The target is a molybdate transport system regulatory protein from Marinilabiliales, or possibly one domain of it. The site is mostly helical and mixes nonpolar side chains with lysines and many acidic residues.

Target sequence: MTRPFNVTGSLEIYKGGECFLDTKRIALLKLIKDKGSINSASKELKMSYQQAWHYIKSMNELSPLPVIVKQRGGSNGGGTMVTRYGERIIREFEALVEKHDAFKDQVDESLWLCKF

Starting binder, a 125-residue nanobody: EVQLVESGGGVVQPGRSLRLSCAASGFTISGFDMHWVRQAPGKGLEWIGNIYSNGYTNYNPSLKSLVTISRDDSTNTLYLQMNSLRAEDTAIYYCARSLSGGGRIILRLIGEVSWGKGTLVTVSS

This is the structural model for those sequences.
Amino acid sequence: MTRPFNVTGSLEIYKGGECFLDTKRIALLKLIKDKGSINSASKELKMSYQQAWHYIKSMNELSPLPVIVKQRGGSNGGGTMVTRYGERIIREFEALVEKHDAFKDQVDESLWLCKF
Amino acid sequence: EVQLVESGGGVVQPGRSLRLSCAASGFTISGFDMHWVRQAPGKGLEWIGNIYSNGYTNYNPSLKSLVTISRDDSTNTLYLQMNSLRAEDTAIYYCARSLSGGGRIILRLIGEVSWGKGTLVTVSS
Repeated sequence: MTRPFNVTGSLEIYKGGECFLDTKRIALLKLIKDKGSINSASKELKMSYQQAWHYIKSMNELSPLPVIVKQRGGSNGGGTMVTRYGERIIREFEALVEKHDAFKDQVDESLWLCKF
Repeated sequence: EVQLVESGGGVVQPGRSLRLSCAASGFTISGFDMHWVRQAPGKGLEWIGNIYSNGYTNYNPSLKSLVTISRDDSTNTLYLQMNSLRAEDTAIYYCARSLSGGGRIILRLIGEVSWGKGTLVTVSS
């Protein structure tokens, strides 16, 4: 059978004209939560440390509460911790992704232009 | 070092059930979107489904009634339960971790994907 057409896209959440959250920012948060280290997370994403730090600073500045904080006492750049608010952001963004995936599947089946 | 090791494959008769396991190391499985994908002989990759980090599941509509994805956080293991197996279910079954989200997006290889080496399931009488 030939492959059908597929609808694709990704979610971004903006505050004013600035991106607050997207899939790459969420992936970064999840890896920081898992590894406790910005350096380790950025390496796994193949993202420069400077870009990762920029995303973190941007999310914290745009957010009503801190998303990521430094853990006390780390001499080698210390530990990094995703806050409880940061964990909620991850959960809520993933819930939107879930709905968005369902929408894309529904649209694929109903679109006239995808039925060739 | 992220590693995914599938097991539980083998030869099984049509109509039977089989559960595949995927042992994960190097990361906490419940923090990520985890997928099952298969490849039948001479065919392309077919996405089976995923479990989101929040525990919700999403399935290929053509397979939805035949499969169940679950995970055990205490053993860091992903599972695929397959029921009413047919000859057309003969394939290599892979687990994968995607950083780019759920659904068929994993077949587009967008973002960073970590794959297991696969386990062969042969359904034959």

Numbering runs sequentially along each chain and follows no antibody scheme. All mutations are in the binder, and each step is built on and compared with the current lead, the best design so far. Structures and changes in binding alike are computed, not measured.

## Step 1: G31I+G102H

Gly31 in CDR1 only grazes target Lys30, as Gly102 in CDR3 does target Asp101. The prediction for G31I+G102H is greatly improved binding, and the variant becomes the current lead. Ile31 lies against target Lys30, Lys33 and Asp34 and forms a backbone hydrogen bond to Lys30, while His102 just reaches target Thr23. The packing of Ile31 is the likelier cause, although neither mutation is tested alone.

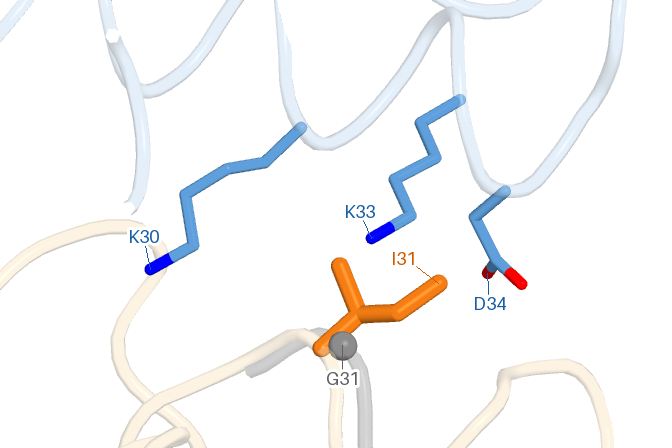
G31I beside target Lys30, Lys33 and Asp34, with the old side chain in gray, the new one in orange and target residues in blue. Throughout, dashed lines are the polar contacts of just the one model drawn; only those that persist from model to model count as bonds in the text.

## Step 2: R97H+R104F

In CDR3, Arg97 forms a salt bridge with target Glu44, and Arg104 has no stable partner. With R97H+R104F, the complex is predicted to form far less readily. No reliable pose emerges. Histidine, shorter and mostly neutral, probably cannot maintain the salt bridge, though Phe104 may contribute.

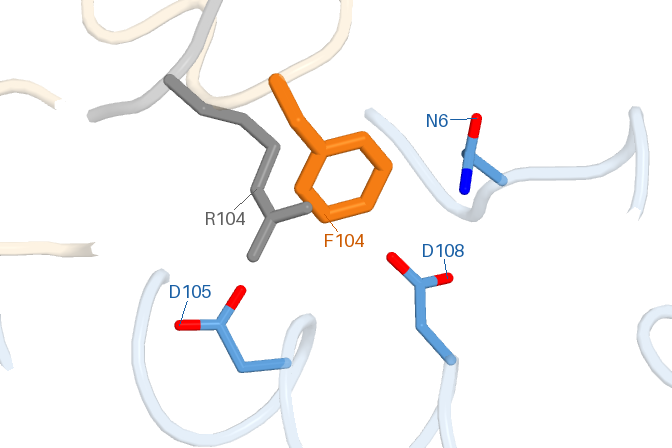
R104F near target Asn6, Asp105 and Asp108.

## Step 3: I31S+Y56S

Ile31 rests against target Lys30, Lys33 and Asp34, and Tyr56 in CDR2 against target Glu98. Between the current lead and I31S+Y56S, the better predicted binder is the lead. Ser31 keeps only the backbone hydrogen bond, Ser56 hydrogen-bonds to target Glu98, and binder Glu112 gains a salt bridge with target Lys24. These polar contacts apparently do not repay the lost packing.

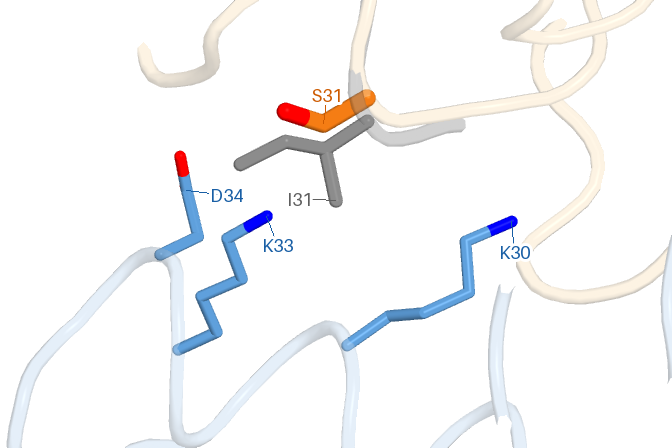
I31S beside target Lys30, Lys33 and Asp34.

## Step 4: Y52Q+R104Y

Tyr52 in CDR2 leans on target Glu98 and hydrogen-bonds to target Asp101, while binder Arg104 makes no lasting contact. Against the current lead, Y52Q+R104Y ranks lower for predicted binding. Gln52 hydrogen-bonds to target Glu98, Tyr104 meets target Asp105, and binder Gly26 gains a backbone hydrogen bond to target Lys35. However, binder Tyr56 also leaves Glu98, so lost aromatic packing is a plausible cause.

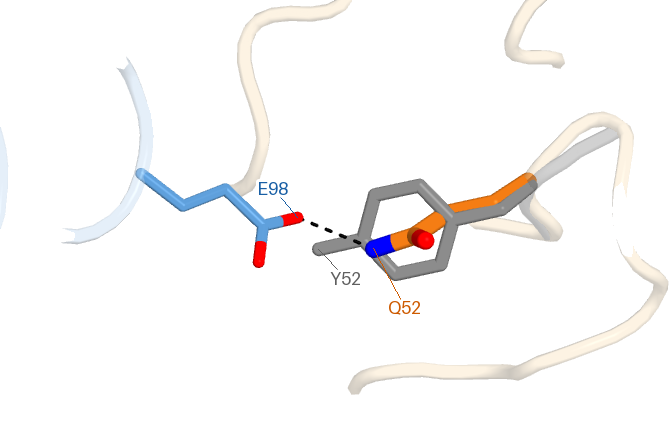
Y52Q near target Glu98, with the old binder superimposed on the new pose.

## Step 5: I31S+I105S

Ile31 covers target Lys30, Lys33 and Asp34, whereas Ile105 in CDR3 only brushes target Thr8. Overall, I31S+I105S is expected to bind more weakly. Ser31 retains the backbone bond without the packing, and Ser105 has no steady partner. New links from binder Gly26 to target Lys35 and binder Glu112 to target Lys24 do not compensate. The parallel with step 3 points to I31S.

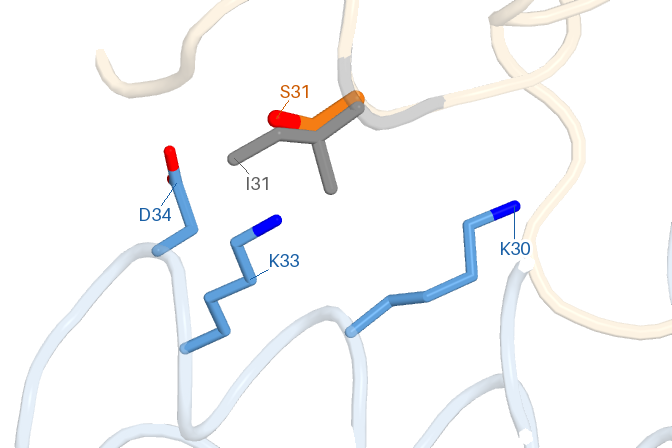
I31S with target Lys30, Lys33 and Asp34.

## Step 6: I31Y+Y52K

Ile31 contacts target Lys30, Lys33 and Asp34, and Tyr52 engages target Glu98 and Asp101. Modelling of I31Y+Y52K indicates impaired binding. Tyr31 loses target Lys30, suggesting that shape matters here as well as bulk. Lys52 stays against target Glu98 but lacks the bond to Asp101. Binder Tyr56 loses its packing, while binder Arg108 reaches target Asn6.

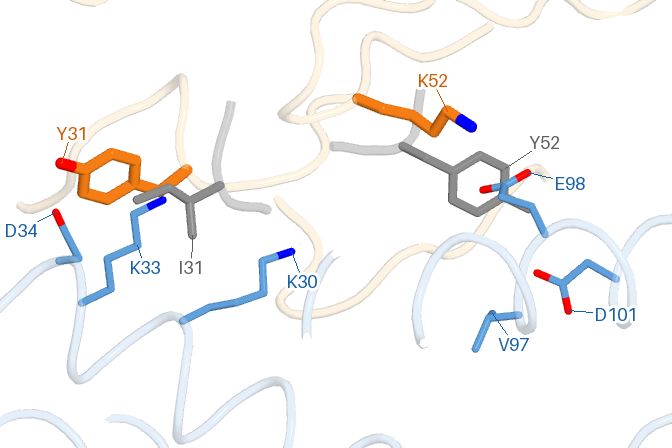
I31Y+Y52K among target Lys30, Lys33, Asp34, Glu98 and Asp101.

## Step 7: T28A+N58T

Thr28 in CDR1 hydrogen-bonds to target Asp34 through both backbone and side chain, and Asn58 in CDR2 skims target Asp101 and Asp105. With T28A+N58T, the modelled complex forms less readily. Ala28 keeps only the backbone bond, and Thr58 makes no consistent contact. Removing the hydroxyl at position 28 probably costs binding, though an effect at 58 cannot be excluded.

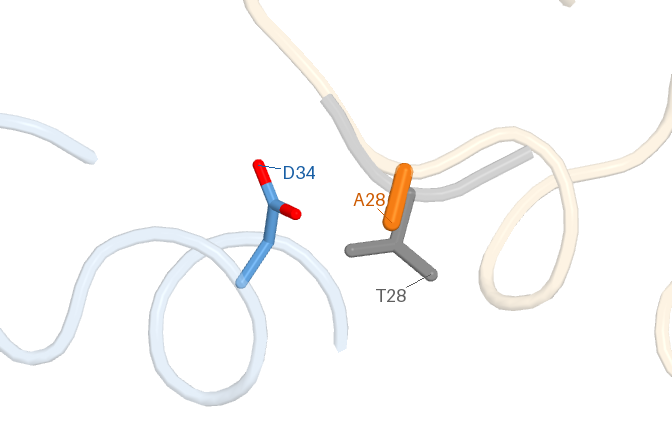
T28A beside target Asp34.

## Step 8: S53H+S100L

Ser53 in CDR2 hydrogen-bonds to target Glu94, and Ser100 in CDR3 sits against target Thr23. Of the current lead and S53H+S100L, neither is clearly the better predicted binder, so the lead stays. His53 loses the hydrogen bond, while Leu100 contacts target Thr23 and Lys24. Binder Gly26 and Leu99 gain contacts with target Lys35 and Glu44, respectively. Gains and losses may cancel.

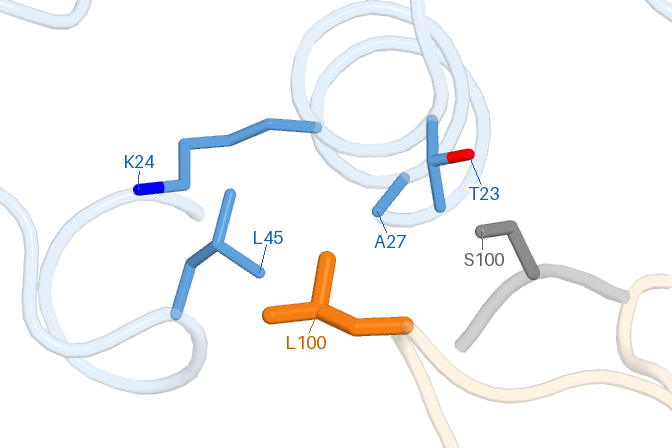
S100L near target Thr23, Lys24, Ala27 and Leu45, with the old binder superimposed on the new pose.

## Step 9: I31D+Y52T

Ile31 lies across target Lys30, Lys33 and Asp34, and Tyr52 spans target Glu98 and Asp101. Relative to the current lead, I31D+Y52T ranks far lower for computed binding. The variant cannot be placed with confidence. Aspartate would bring negative charge close to target Asp34, and threonine probably lacks the reach of tyrosine.

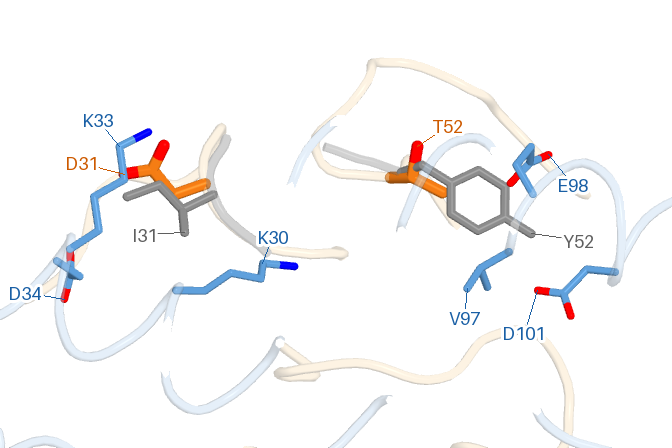
I31D+Y52T among target Lys30, Lys33, Asp34, Glu98 and Asp101.

## Step 10: Y59N+R97N

Tyr59 in CDR2 hardly meets target Asp105, while Arg97 pairs with target Glu44. All told, Y59N+R97N is predicted to bind much more weakly. Its pose is uncertain. Because Tyr59 contributes little contact, loss of the salt bridge is the simpler explanation.

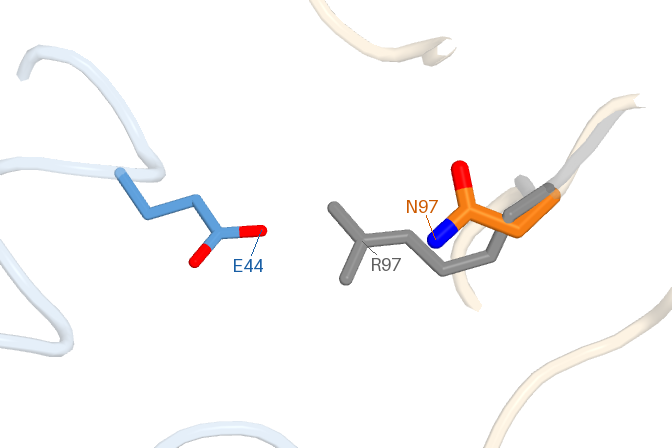
R97N near target Glu44, with the variant superimposed on the earlier design's pose.

## Step 11: T28N+L99D

Thr28 hydrogen-bonds to target Asp34. Leu99 in CDR3 nestles against target Leu31 and forms a backbone hydrogen bond to target Lys30. The computed result for T28N+L99D is severely impaired binding. No dependable pose results. A carboxylate would suit the nonpolar surface poorly and could be repelled by target Glu44, while Asn28 may also disturb the bonds to Asp34.

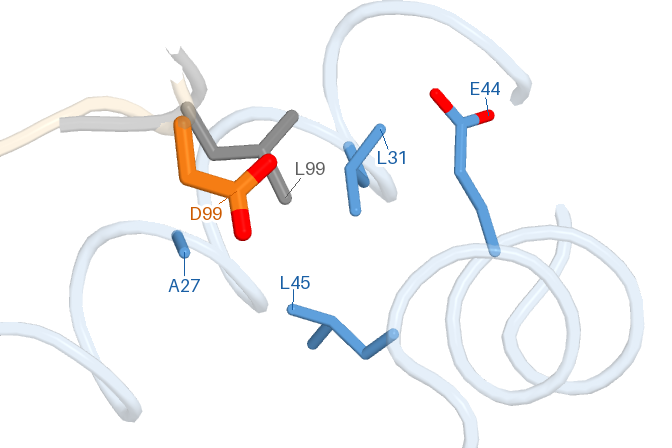
L99D near target Ala27, Leu31, Glu44 and Leu45, with the variant superimposed on the earlier design's pose.

## Step 12: S100V+H102G

Ser100 abuts target Thr23, which binder His102 touches only lightly. With S100V+H102G, the complex is predicted to form more readily, and this variant becomes the current lead. Val100 contacts target Thr23, Ile26 and Ala27, the restored Gly102 forms a backbone hydrogen bond to target Asp101, and binder Arg108 hydrogen-bonds to target Asn6. Nonpolar packing and glycine's flexibility may both help. His102 is evidently dispensable here, which supports Ile31 as the source of the gain in step 1.

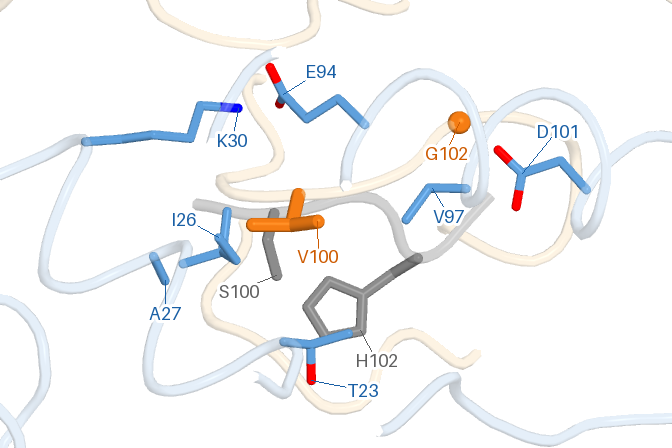
S100V+H102G among target Thr23, Ile26, Ala27 and Asp101.

## Step 13: Y52H+R97Y

Tyr52 contacts target Glu98 and Asp101, and Arg97 bridges to target Glu44. Between the current lead and Y52H+R97Y, the lead is by far the better predicted binder. The variant has no trustworthy pose. Tyr97 cannot form a salt bridge, and His52 may fall short of target Asp101.

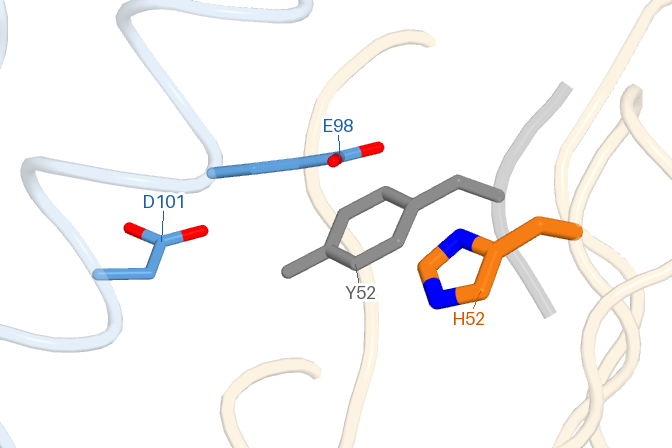
Y52H beside target Glu98 and Asp101.

## Step 14: V100L+E112D

Val100 fits against target Thr23, Ile26 and Ala27, and Glu112 in CDR3 has no regular partner. Compared with the current lead, V100L+E112D ranks about equally for predicted binding and is not carried forward. Leu100 trades target Ala27 for Phe93 and Val97, and Asp112 remains unengaged. This nonpolar patch appears to accept either aliphatic side chain.

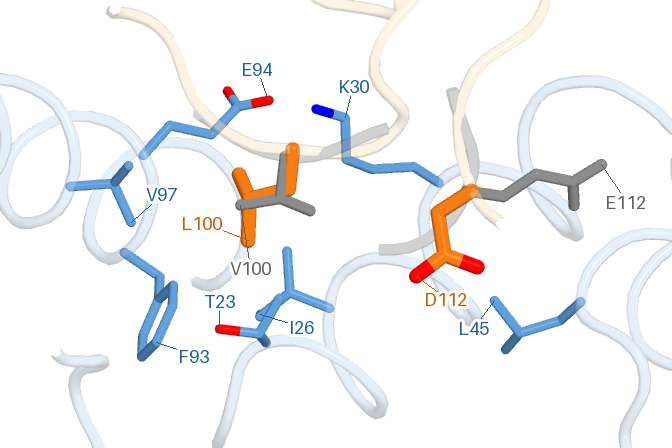
V100L+E112D with target Thr23, Ile26, Phe93 and Val97.

## Step 15: N54S+N58K

In CDR2, Asn54 hydrogen-bonds to target Glu98, and Asn58 grazes target Asp105. Overall, N54S+N58K is expected to bind more strongly, and it becomes the current lead. Ser54 preserves the hydrogen bond, while Lys58 lies along target Asp101 and forms a salt bridge with Asp105. A long cation suits this acidic helix face and probably explains the gain, though it is not tested separately.

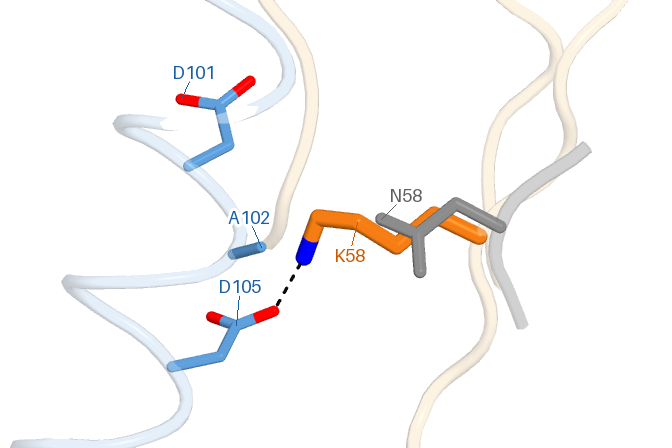
N58K beside target Asp101, Ala102 and Asp105.

## Step 16: F27Y+E112D

Phe27 in CDR1 makes marginal contact with target Asp34, and binder Glu112 has no stable contact. The prediction for F27Y+E112D is essentially unaltered binding, so the lead stands. Tyr27 is just as peripheral and Asp112 only brushes target Lys24, which probably explains why these conservative changes matter little.

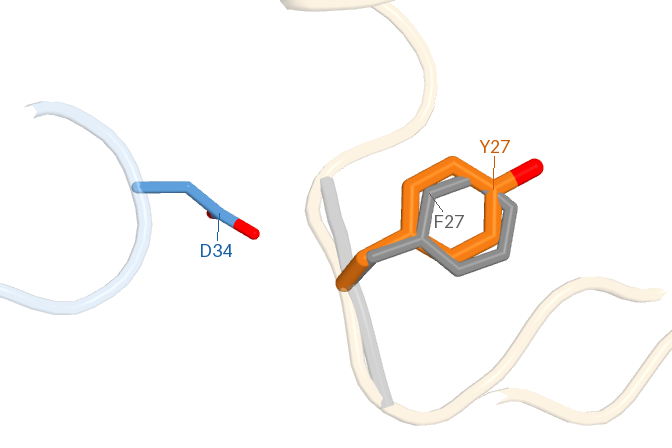
F27Y near target Asp34.

## Step 17: D33Y+R97K

Asp33 in CDR1 sits near the like-charged target Glu94, and Arg97 pairs with target Glu44. With D33Y+R97K, the modelled complex forms far less readily. The local contacts do not explain this: Tyr33 rests on and hydrogen-bonds to target Glu94, and Lys97 keeps the salt bridge. Elsewhere, binder Lys58 loses its packing with target Asp101, as does binder Val100 with target Ile26 and Ala27. Either the bulkier tyrosine or the shorter lysine may shift the binder.

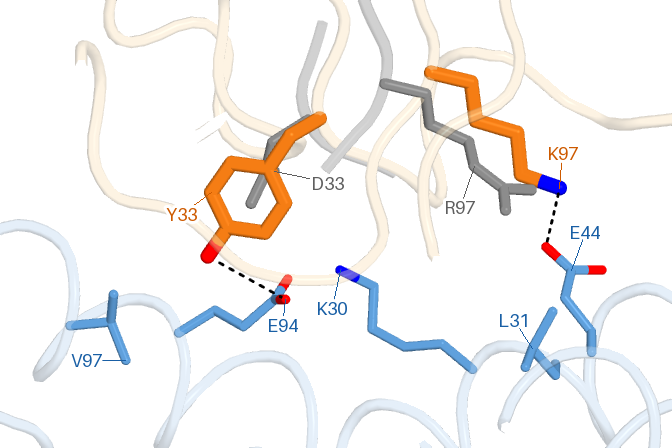
D33Y+R97K among target Lys30, Leu31, Glu44, Glu94 and Val97.

## The best design

The lead from step 15 is the best overall and is predicted to bind far better than the start, with a confidently modelled interface. It carries G31I+N54S+N58K+S100V, position 102 having returned to glycine.

Final sequence: EVQLVESGGGVVQPGRSLRLSCAASGFTISIFDMHWVRQAPGKGLEWIGNIYSSGYTKYNPSLKSLVTISRDDSTNTLYLQMNSLRAEDTAIYYCARSLVGGGRIILRLIGEVSWGKGTLVTVSS

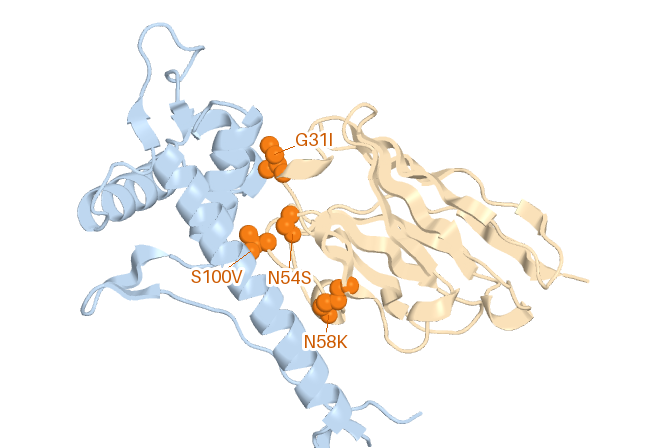
The final complex, with the target in pale blue, the binder in pale orange and side chains that differ from the start as orange spheres.

## What the target favors

Because mutations come in pairs, preferences at single positions are inferences. The predictions favor aliphatic binder residues at the center: Ile31 against target Lys30, Lys33 and Asp34, Leu99 against target Ala27 and Leu31, and valine or leucine at 100 against target Thr23 and Ile26. Binder Phe32, never varied, adds packing on target Lys30, Leu31 and Asp34.

The target's acidic residues are best met by hydrogen-bond donors, aromatic rings and well-placed cations. Binder Thr28 serves target Asp34, and Arg97 serves target Glu44. Along target Glu98, Asp101 and Asp105, the favored binder residues are Tyr52, Tyr56, Lys58, a small donor at 54 and Gly102.

The predictions disfavor variants with aspartate at binder position 31 or 99, serine or tyrosine at 31, or replacements of Thr28, Tyr52 or Arg97, even the one carrying Lys97. Conservative changes at 27 and 112 offer little, and new polar contacts do not appear to pay when established packing is lost.